Designing an antibody against a helical face of the lysozyme inhibitor LprI

A surface that mixes oily side chains with charges of both signs asks a binder to cover the former without stranding the latter away from water. This mostly helical site, on an LprI N-terminal domain-containing protein from Roseobacteraceae, posed that problem to an antibody Fv. All structures and binding effects described here were computed, and none was measured.

Target sequence: MTAAALLFALPLTIAARADTISERQLSADYAVCLGRLTAVTEHMWLMQDPLADALALRRDWVKALYDATRLLLPGDTPLREQHMMLRIRARRDQEQLLEAGAFSKDSRRARMAEATATRQLFTCHQLVTR

Starting antibody: VH: EVKLEESGGGLVQPGGSLKLSCAASGFTFDEYTLSWVRQTPDKRLELVAATYEIVGLNYYPDSVKGRFTISRDRAKNTLYLQMSSLKSEDTAMYYCTRRSPFGRHGFDYWGQGTLVTVSA VL: DIVMTQSQKFMSTSVGDRVTVTCKASQNVGNRLAWYQQKPGQSPKGLIYSASNRASGVPDRFIGSGSGTDFTLTISNVQSGDLAEYFCQQSLTEPITFGAGTKLELK

Folding the sequences together gives this model.
Amino acid sequence: MTAAALLFALPLTIAARADTISERQLSADYAVCLGRLTAVTEHMWLMQDPLADALALRRDWVKALYDATRLLLPGDTPLREQHMMLRIRARRDQEQLLEAGAFSKDSRRARMAEATATRQLFTCHQLVTR
Amino acid sequence: EVKLEESGGGLVQPGGSLKLSCAASGFTFDEYTLSWVRQTPDKRLELVAATYEIVGLNYYPDSVKGRFTISRDRAKNTLYLQMSSLKSEDTAMYYCTRRSPFGRHGFDYWGQGTLVTVSA
Amino acid sequence: DIVMTQSQKFMSTSVGDRVTVTCKASQNVGNRLAWYQQKPGQSPKGLIYSASNRASGVPDRFIGSGSGTDFTLTISNVQSGDLAEYFCQQSLTEPITFGAGTKLELK
Repeated sequence: MTAAALLFALPLTIAARADTISERQLSADYAVCLGRLTAVTEHMWLMQDPLADALALRRDWVKALYDATRLLLPGDTPLREQHMMLRIRARRDQEQLLEAGAFSKDSRRARMAEATATRQLFTCHQLVTR
Repeated sequence: EVKLEESGGGLVQPGGSLKLSCAASGFTFDEYTLSWVRQTPDKRLELVAATYEIVGLNYYPDSVKGRFTISRDRAKNTLYLQMSSLKSEDTAMYYCTRRSPFGRHGFDYWGQGTLVTVSA
Repeated sequence: DIVMTQSQKFMSTSVGDRVTVTCKASQNVGNRLAWYQQKPGQSPKGLIYSASNRASGVPDRFIGSGSGTDFTLTISNVQSGDLAEYFCQQSLTEPITFGAGTKLELK
């Protein structure tokens, strides 16, 4: 559901305030997930995983959603910068998890990193499939 | 504790159909890639179907493409393999398996297997 | 498809020995190699992941090594419970492919 759909369904100002908070959170969630999907697709391309291109389509879809929700935050430059930093940080964090899962000699650490990366990717899947 | 339990194997004639089930428990069913791997009588292992929920794709090797269909029932935490147009070379023990969605650590859990025999 | 070759189908050993099972990939798979143990009448069990990382509960006498195309599984101080079939598997690209197996048996 996009924020545009909310404009047609909301008769009262209380609902509009709740939608504005929800739109801010949704934009932040898309920023985090765009960062995570970018890290995973780059990792999979580097590893020559044949599913990398399929995941890149999912990443591009999230980018479109992120871009669309950002248009609902006009005149809030600090918020846009904040979401850009969330995206960059999420990319870095996801990359570190993927590296630990792939290359750590400590099997417990590798398994925990892989499980965390898996859960974080699945959270992003849920965001776009509802 | 992660568990995978297969059922639905049996004896079937060539050209017939069979549906295998795999009951899963002990993990978040949709977070992982689920697969069917078969072991033929000569002990060779072959991936015959995988479902990659995170990317919304299924994979089949050419040997079974168009004849086998993998699916999930999330309400029942159950993976299925619908097999049709069965051939004698499909005779094998069929295992339900799990792996990370990234595919880097192999198949970490295997069920006990269910035997499919295709014989005239 | 990446072909995984285990050149020895059978290997004979004695309890207490050191044995090395080999696996060769037809192209570079980096460290994307797993080893499985299958005892008679049982399903395969994960033994080694990422070429050298032991799965949970696997004794440290099982040692995986190698990268690229040449991989080994070394079993030191062989126990009677280690008499099984061992398979390698590449996980770099689809289709995921397995070696034909190496059966470890008593002399």

Heavy- and light-chain residues carry the prefixes H: and L:, while unprefixed residues belong to the target. Numbering is sequential along each chain. Each round applied one or more swaps to the reference, the best design up to that point.

Round 1 made H:Tyr52Leu in CDR-H2, and computed binding went up. The tyrosine had rested against Leu51, which the leucine only grazed. The antibody shifted: H:Glu31 reached Ala115, H:Arg74 reached Phe122, and H:Ile54 traded Phe122 for Met44, while H:Phe102 left Leu121. The smaller side chain may have allowed a better overall fit. This design became the reference.

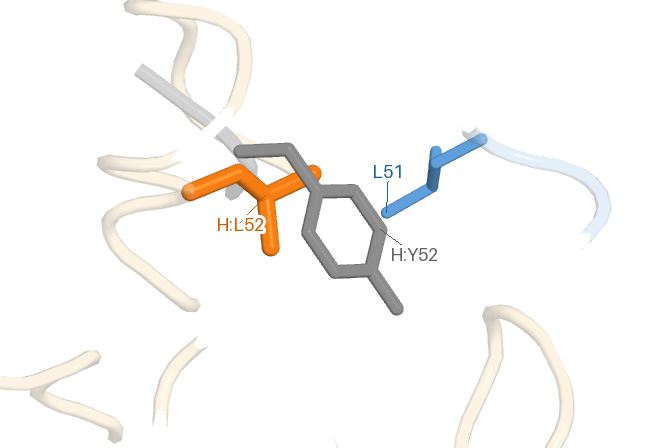
H:Tyr52Leu beside Leu51, with the old side chain gray, the new one orange and target residues blue. Only one of the repeated predictions is pictured each time, with dashes for its possible hydrogen bonds; the discussion ignores those that don't recur across predictions.

H:Ser100Arg, in CDR-H3, was predicted to stabilize the complex in round 2. Serine had hydrogen-bonded to Glu114. Arginine lay against that glutamate, formed a salt bridge with it and hydrogen-bonded to the Gly101 backbone, which H:Arg104 released as the pose moved. A long, positive side chain apparently suited this pairing of an acid and exposed backbone. The swap was kept.

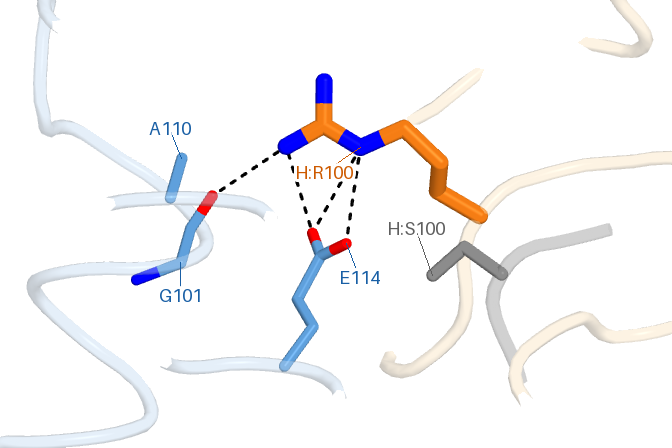
H:Ser100Arg with Gly101, Ala110 and Glu114.

Round 3 tried H:Gly56Asp, which was expected to reduce affinity. The glycine backbone had hydrogen-bonded to Arg58. In a shifted pose, aspartate instead made a salt bridge to Arg58 and touched His125. These attractive-looking contacts did not explain the decline, though CDR-H2 may have depended on glycine's flexibility. Glycine stayed.

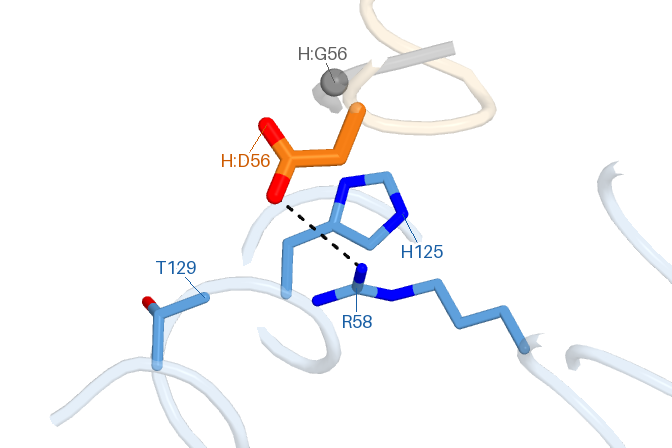
H:Gly56Asp with Arg58, His125 and Thr129.

With H:Arg100Ser + H:His105Tyr + L:Thr93Ser + L:Glu94Thr in round 4, computed binding fell sharply. No reliable pose emerged. The set removed the arginine that bound Glu114 and Gly101, replaced marginal contacts with Glu114 and Gln48, and took away an acid near Asp53. Since serine at H:100 had supported a complex earlier, that reversal alone was an incomplete explanation. The set was discarded.

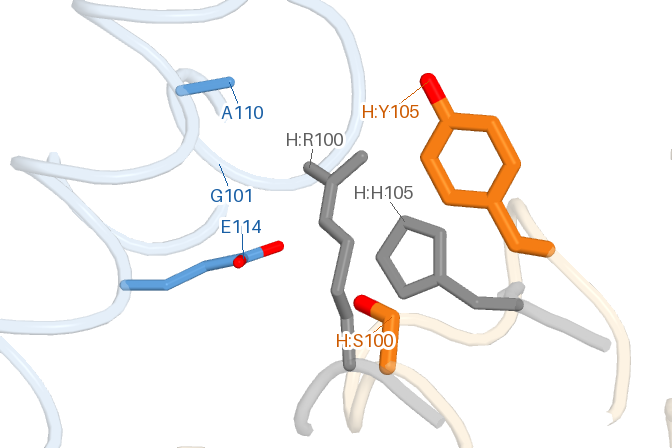
H:Arg100Ser + H:His105Tyr laid onto the reference pose, with Gly101, Ala110 and Glu114.

Round 5 tested H:Phe102Asp and was predicted to destabilize the complex severely. The phenylalanine had nestled among Val40, Met44, Leu98, Ala117, Thr118 and Leu121, with its backbone hydrogen-bonded to His43 and Asp49. The variant could not be placed with confidence. A short, charged side chain would probably leave this hydrophobic pocket unfilled and be costly to strip of water, and the swap was dropped.

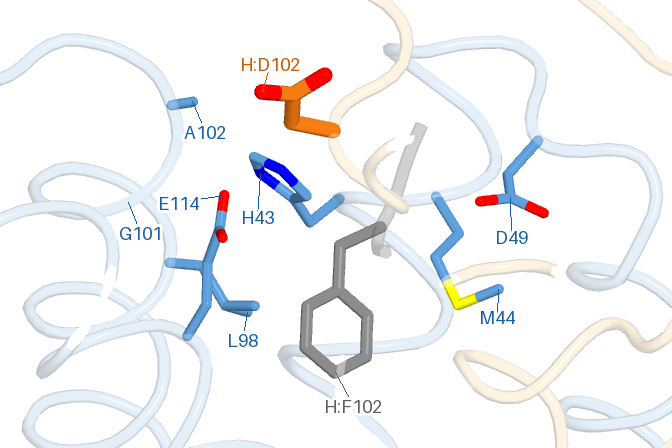
H:Phe102Asp laid onto the reference pose, with His43, Met44, Asp49 and Leu98.

Next door, H:Gly103Pro was expected to reduce affinity greatly in round 6. Glycine had made a backbone hydrogen bond to Asp49, whereas the proline variant had no dependable binding position. Proline lacks an amide hydrogen and restricts the backbone, so it may have distorted the loop presenting H:Phe102. The reference was unchanged.

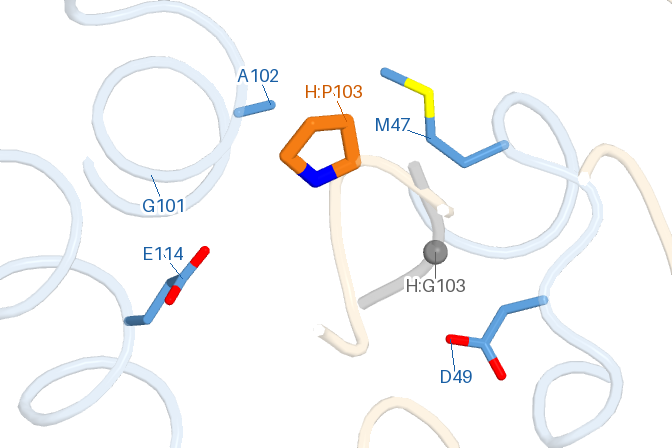
H:Gly103Pro laid onto the reference pose, with Met47, Asp49 and Gly101.

Computed binding went down in round 7, under H:Arg99Asn + H:Arg100Asn + L:Ser91Lys + L:Ile96Leu. At H:99, a salt bridge with Asp49 became a hydrogen bond, and at H:100 the grip on Glu114 and Gly101 dwindled to faint contact with Asp49 and Glu114. The pose shifted, the lysine engaged Gln48, and the leucine preserved contact with Pro50. Losing positive partners for both acids was a plausible cause, although no swap was isolated. None was retained.

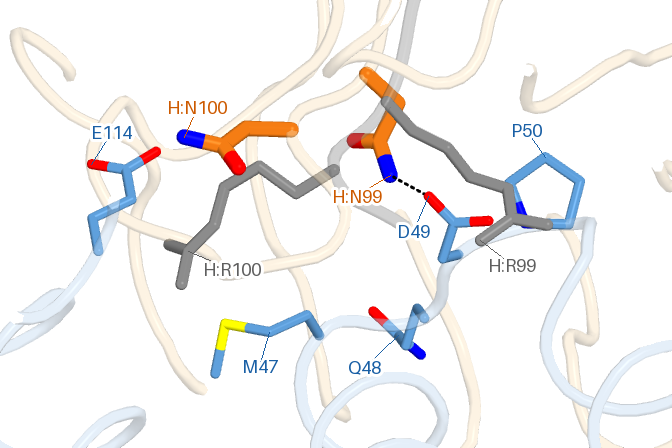
H:Arg99Asn + H:Arg100Asn with Asp49 and Glu114, the old binder laid onto the new pose.

Round 8 combined H:Glu31Asp + H:Leu57Ile + H:Arg104Leu + L:Leu92Tyr and was expected to enhance affinity. The shorter acid in CDR-H1 stayed against Ala115 and gained a salt bridge to Arg119. Isoleucine covered Leu51, Ala54 and Leu55, as leucine had. At H:104, an arginine that scarcely reached Met47 gave way to a leucine against Pro50. The tyrosine kept contact with Gln48 and added a hydrogen bond to it through its backbone, and H:Tyr59 met Leu51. Charge pairing and nonpolar coverage could both have helped, and the swaps went forward together.

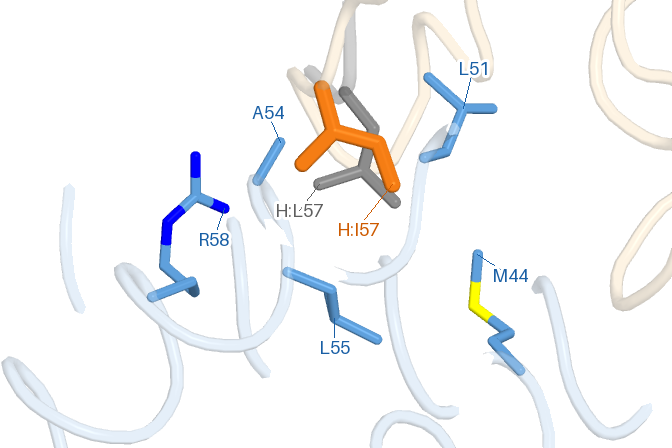
H:Leu57Ile with Met44, Leu51, Ala54, Leu55 and Arg58.

H:Leu52Gly + H:Arg100Ala, in round 9, was predicted to destabilize the complex greatly. No credible pose was found. The leucine had only skimmed Leu51 and Thr118, but glycine might have loosened CDR-H2, and alanine could reproduce none of the arginine's polar bonds to Glu114 and Gly101. Either change could have contributed, and both were set aside.

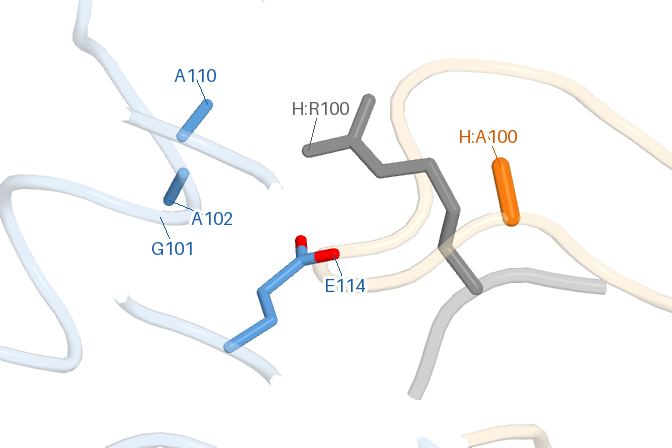
H:Arg100Ala laid onto the reference pose, with Gly101, Ala102, Ala110 and Glu114.

Round 10 brought H:Thr33Met + H:Ala50Tyr + H:Leu104Arg + L:Tyr92Thr, and computed binding dropped steeply. The first two swaps put larger side chains where small ones had just reached Leu51, and the others replaced residues lying against Pro50 and Gln48. Crowding near Leu51 was possible, particularly as arginine at H:104 had been tolerated before, but without a trustworthy pose this remained conjecture. The reference stood.

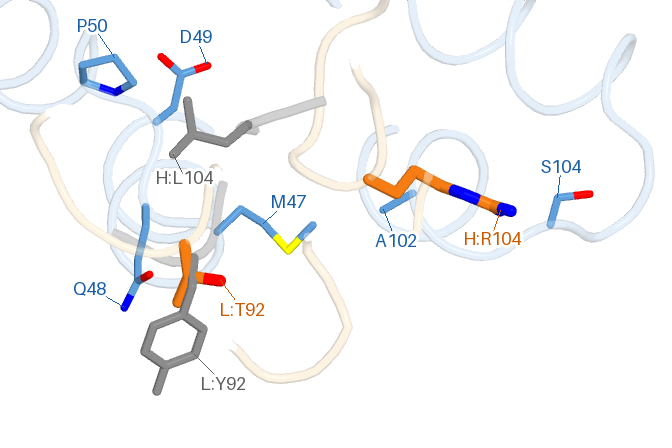
H:Leu104Arg + L:Tyr92Thr laid onto the reference pose, with Met47, Gln48, Asp49 and Pro50.

In round 11, H:Arg99Tyr alone was expected to reduce affinity drastically. Arginine had formed a salt bridge with Asp49, and with tyrosine the antibody's position became uncertain. A neutral ring cannot balance a carboxylate's charge, which suggested that this ion pair was important. Arginine remained.

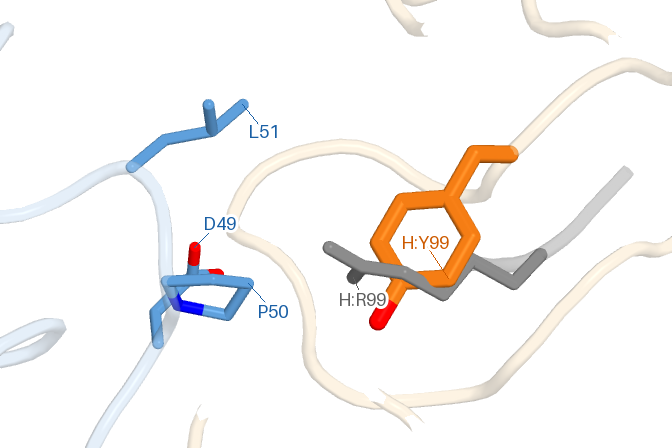
H:Arg99Tyr with Asp49, Pro50 and Leu51.

Round 12 paired H:Val55Ile + H:Gly103Pro, and computed binding went far down. Isoleucine reached Leu37, Leu55, Arg58 and Cys124 and kept the backbone bond to Arg58, but gave up valine's bond to His125 and contact with Leu121. Proline lay against Met47 and Ala102 instead of bonding to Asp49, while H:Arg100 lost Gly101. Given round 6, proline was the likelier culprit, leaving isoleucine's own effect unknown. Neither was adopted.

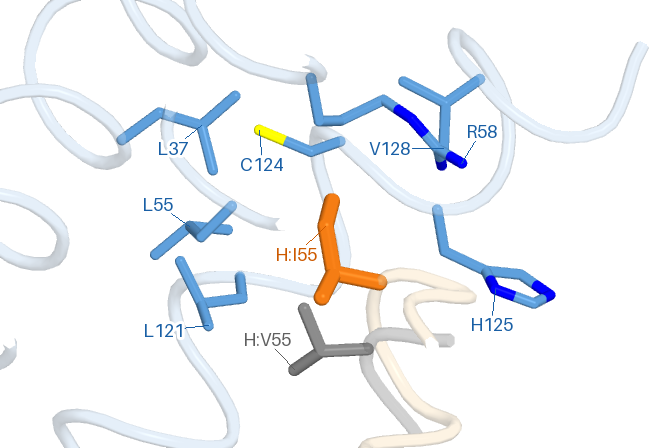
H:Val55Ile with Leu37, Leu55, Arg58, Leu121, Cys124 and His125.

H:Thr33Val + L:Glu94Val was predicted to stabilize the complex in round 13. Threonine had been at the fringe of Leu51, and the similarly sized, nonpolar valine settled against it. The light-chain valine kept glutamate's contact with Pro50 without placing a negative charge near Asp53. Better hydrophobic contact, less repulsion or both may have been responsible. The gain came even though H:Phe102 left Leu121 and both it and H:Gly103 lost their backbone bonds to Asp49, so those bonds seemed dispensable. The pair entered the reference.

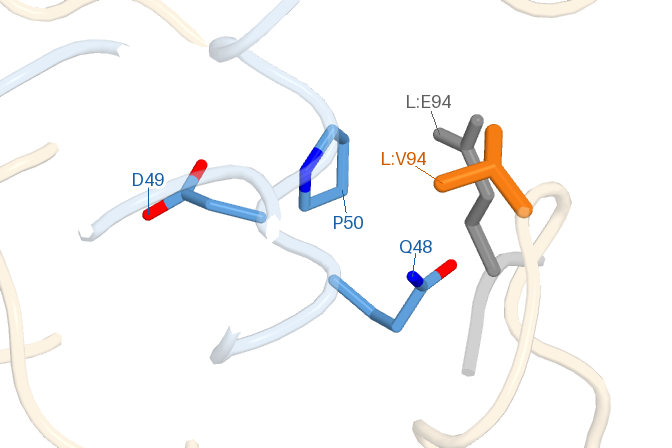
L:Glu94Val with Gln48, Asp49 and Pro50.

For H:Ile54Val + H:Arg99Tyr in round 14, the prediction was a large loss of affinity. Valine kept the contact with Phe122 and added Thr118, but tyrosine found no lasting partner in place of the Asp49 salt bridge. Bonds from H:Gly56 to Arg58 and from H:Arg100 to Gly101 also disappeared. Round 11 suggested that tyrosine was enough to account for the result. The pair was rejected.

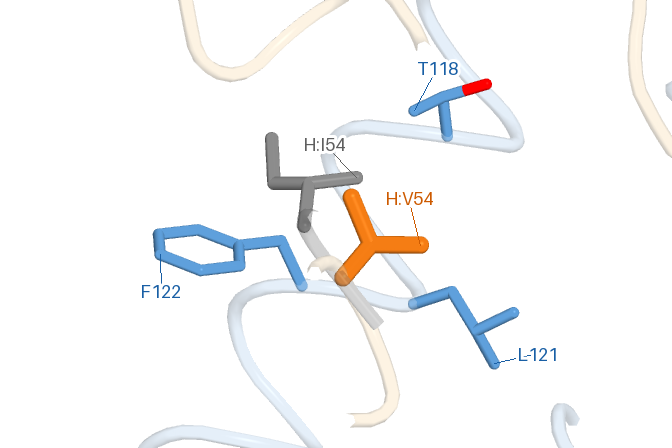
H:Ile54Val with Thr118, Leu121 and Phe122.

Round 15 introduced H:Gly56Val + H:Asn58Leu + H:Arg100Asn + H:Leu104Ile, which was expected to reduce affinity. Valine preserved the backbone bond to Arg58, H:58 remained peripheral to Leu51 and Ala54, and isoleucine touched Met47 as leucine by then had. Asparagine offered only a hydrogen bond to Glu114, forfeiting the salt bridge and the Gly101 bond. That change was a reasonable suspect, but L:Arg32 also lost its bond to the Met47 backbone. The reference was retained.

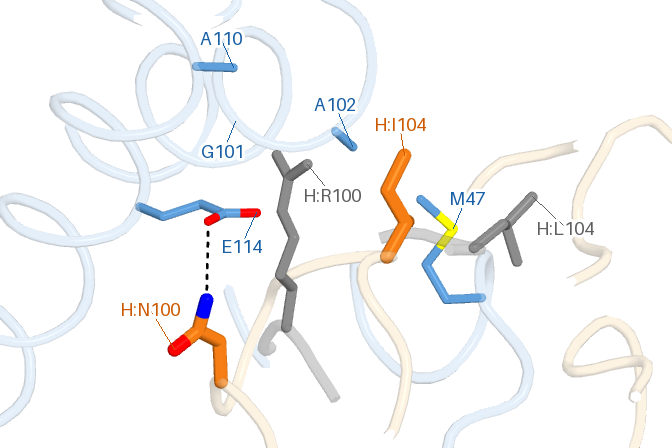
H:Arg100Asn + H:Leu104Ile with Met47, Gly101 and Glu114.

Computed binding plunged with H:Ala50Val + H:Gly56Arg + H:Phe102Glu + L:Ser91Asn in round 16. No convincing complex formed. The alanine and serine had made only glancing contacts, with Leu51 and with Met47 and Gln48. The arginine put a positive charge where glycine had bound Arg58, and glutamate replaced the ring in the hydrophobic pocket. The latter echoed round 5, though its share could not be separated. Nothing was carried forward.

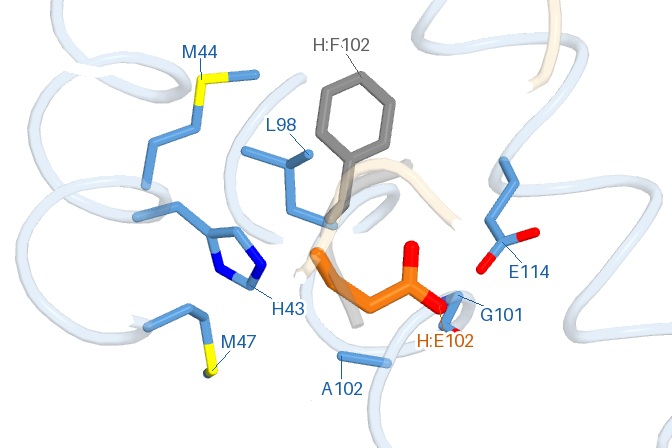
H:Phe102Glu laid onto the reference pose, with His43, Met44, Met47 and Leu98.

Round 17, H:Asn58Thr + H:Arg99Tyr, was predicted to destabilize the complex substantially. Threonine, like asparagine, hardly met Leu51 and Ala54. Here tyrosine did touch and hydrogen-bond to Asp49, but the salt bridge was gone and H:Arg100 again lost Gly101. A neutral hydrogen bond appeared to be a poor substitute for the ion pair, and the swaps were not kept.

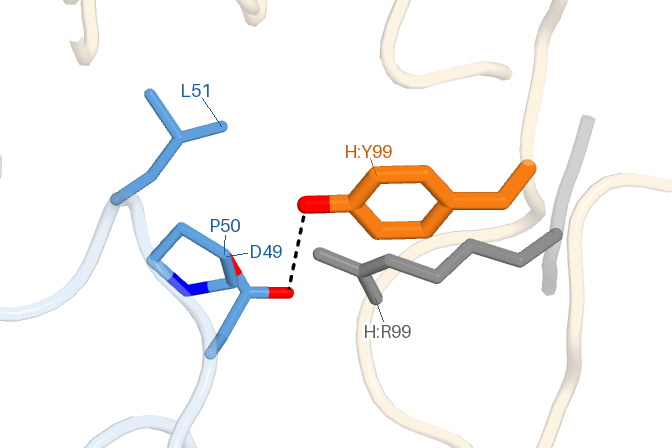
H:Arg99Tyr with Asp49, Pro50 and Leu51.

The best design was therefore the reference from round 13, carrying H:Glu31Asp + H:Thr33Val + H:Tyr52Leu + H:Leu57Ile + H:Ser100Arg + H:Arg104Leu + L:Leu92Tyr + L:Glu94Val. Its predicted binding was far better than that of the start, and its interface was modelled with confidence.

Final antibody: VH: EVKLEESGGGLVQPGGSLKLSCAASGFTFDDYVLSWVRQTPDKRLELVAATLEIVGINYYPDSVKGRFTISRDRAKNTLYLQMSSLKSEDTAMYYCTRRRPFGLHGFDYWGQGTLVTVSA VL: DIVMTQSQKFMSTSVGDRVTVTCKASQNVGNRLAWYQQKPGQSPKGLIYSASNRASGVPDRFIGSGSGTDFTLTISNVQSGDLAEYFCQQSYTVPITFGAGTKLELK

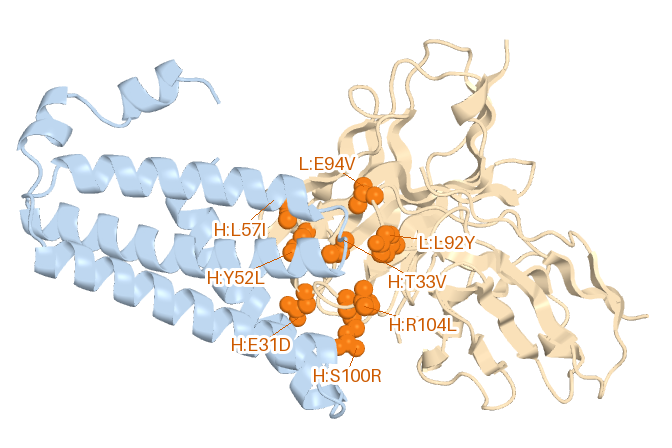
The final complex, with the target pale blue, the antibody pale orange and changed side chains as orange spheres.

The predictions favored a hydrophobic anchor flanked by matched charges. In CDR-H3, H:Phe102 filled the pocket formed by Val40, Met44, Leu98 and Ala117, while H:Arg99 paired with Asp49 and H:Arg100 with Glu114 and the Gly101 backbone. Single swaps supported each of these positions. CDR-H2 did better with leucine than tyrosine at H:52, covered Phe122 and Leu121 with H:Ile54 and H:Val55, and bound Arg58 and His125 through its backbone.

On the evidence of combined swaps, the predictions also favored nonpolar side chains around Met47, Pro50, Leu51 and Leu55, supplied by H:Val33, H:Ile57, H:Leu104 and L:Val94, along with H:Asp31 facing Arg119. They disfavored acids at H:102, neutral replacements for the arginines at H:99 and H:100, proline at H:103, and every tested replacement of H:Gly56. An acid at L:94, close to Asp53, also looked best avoided.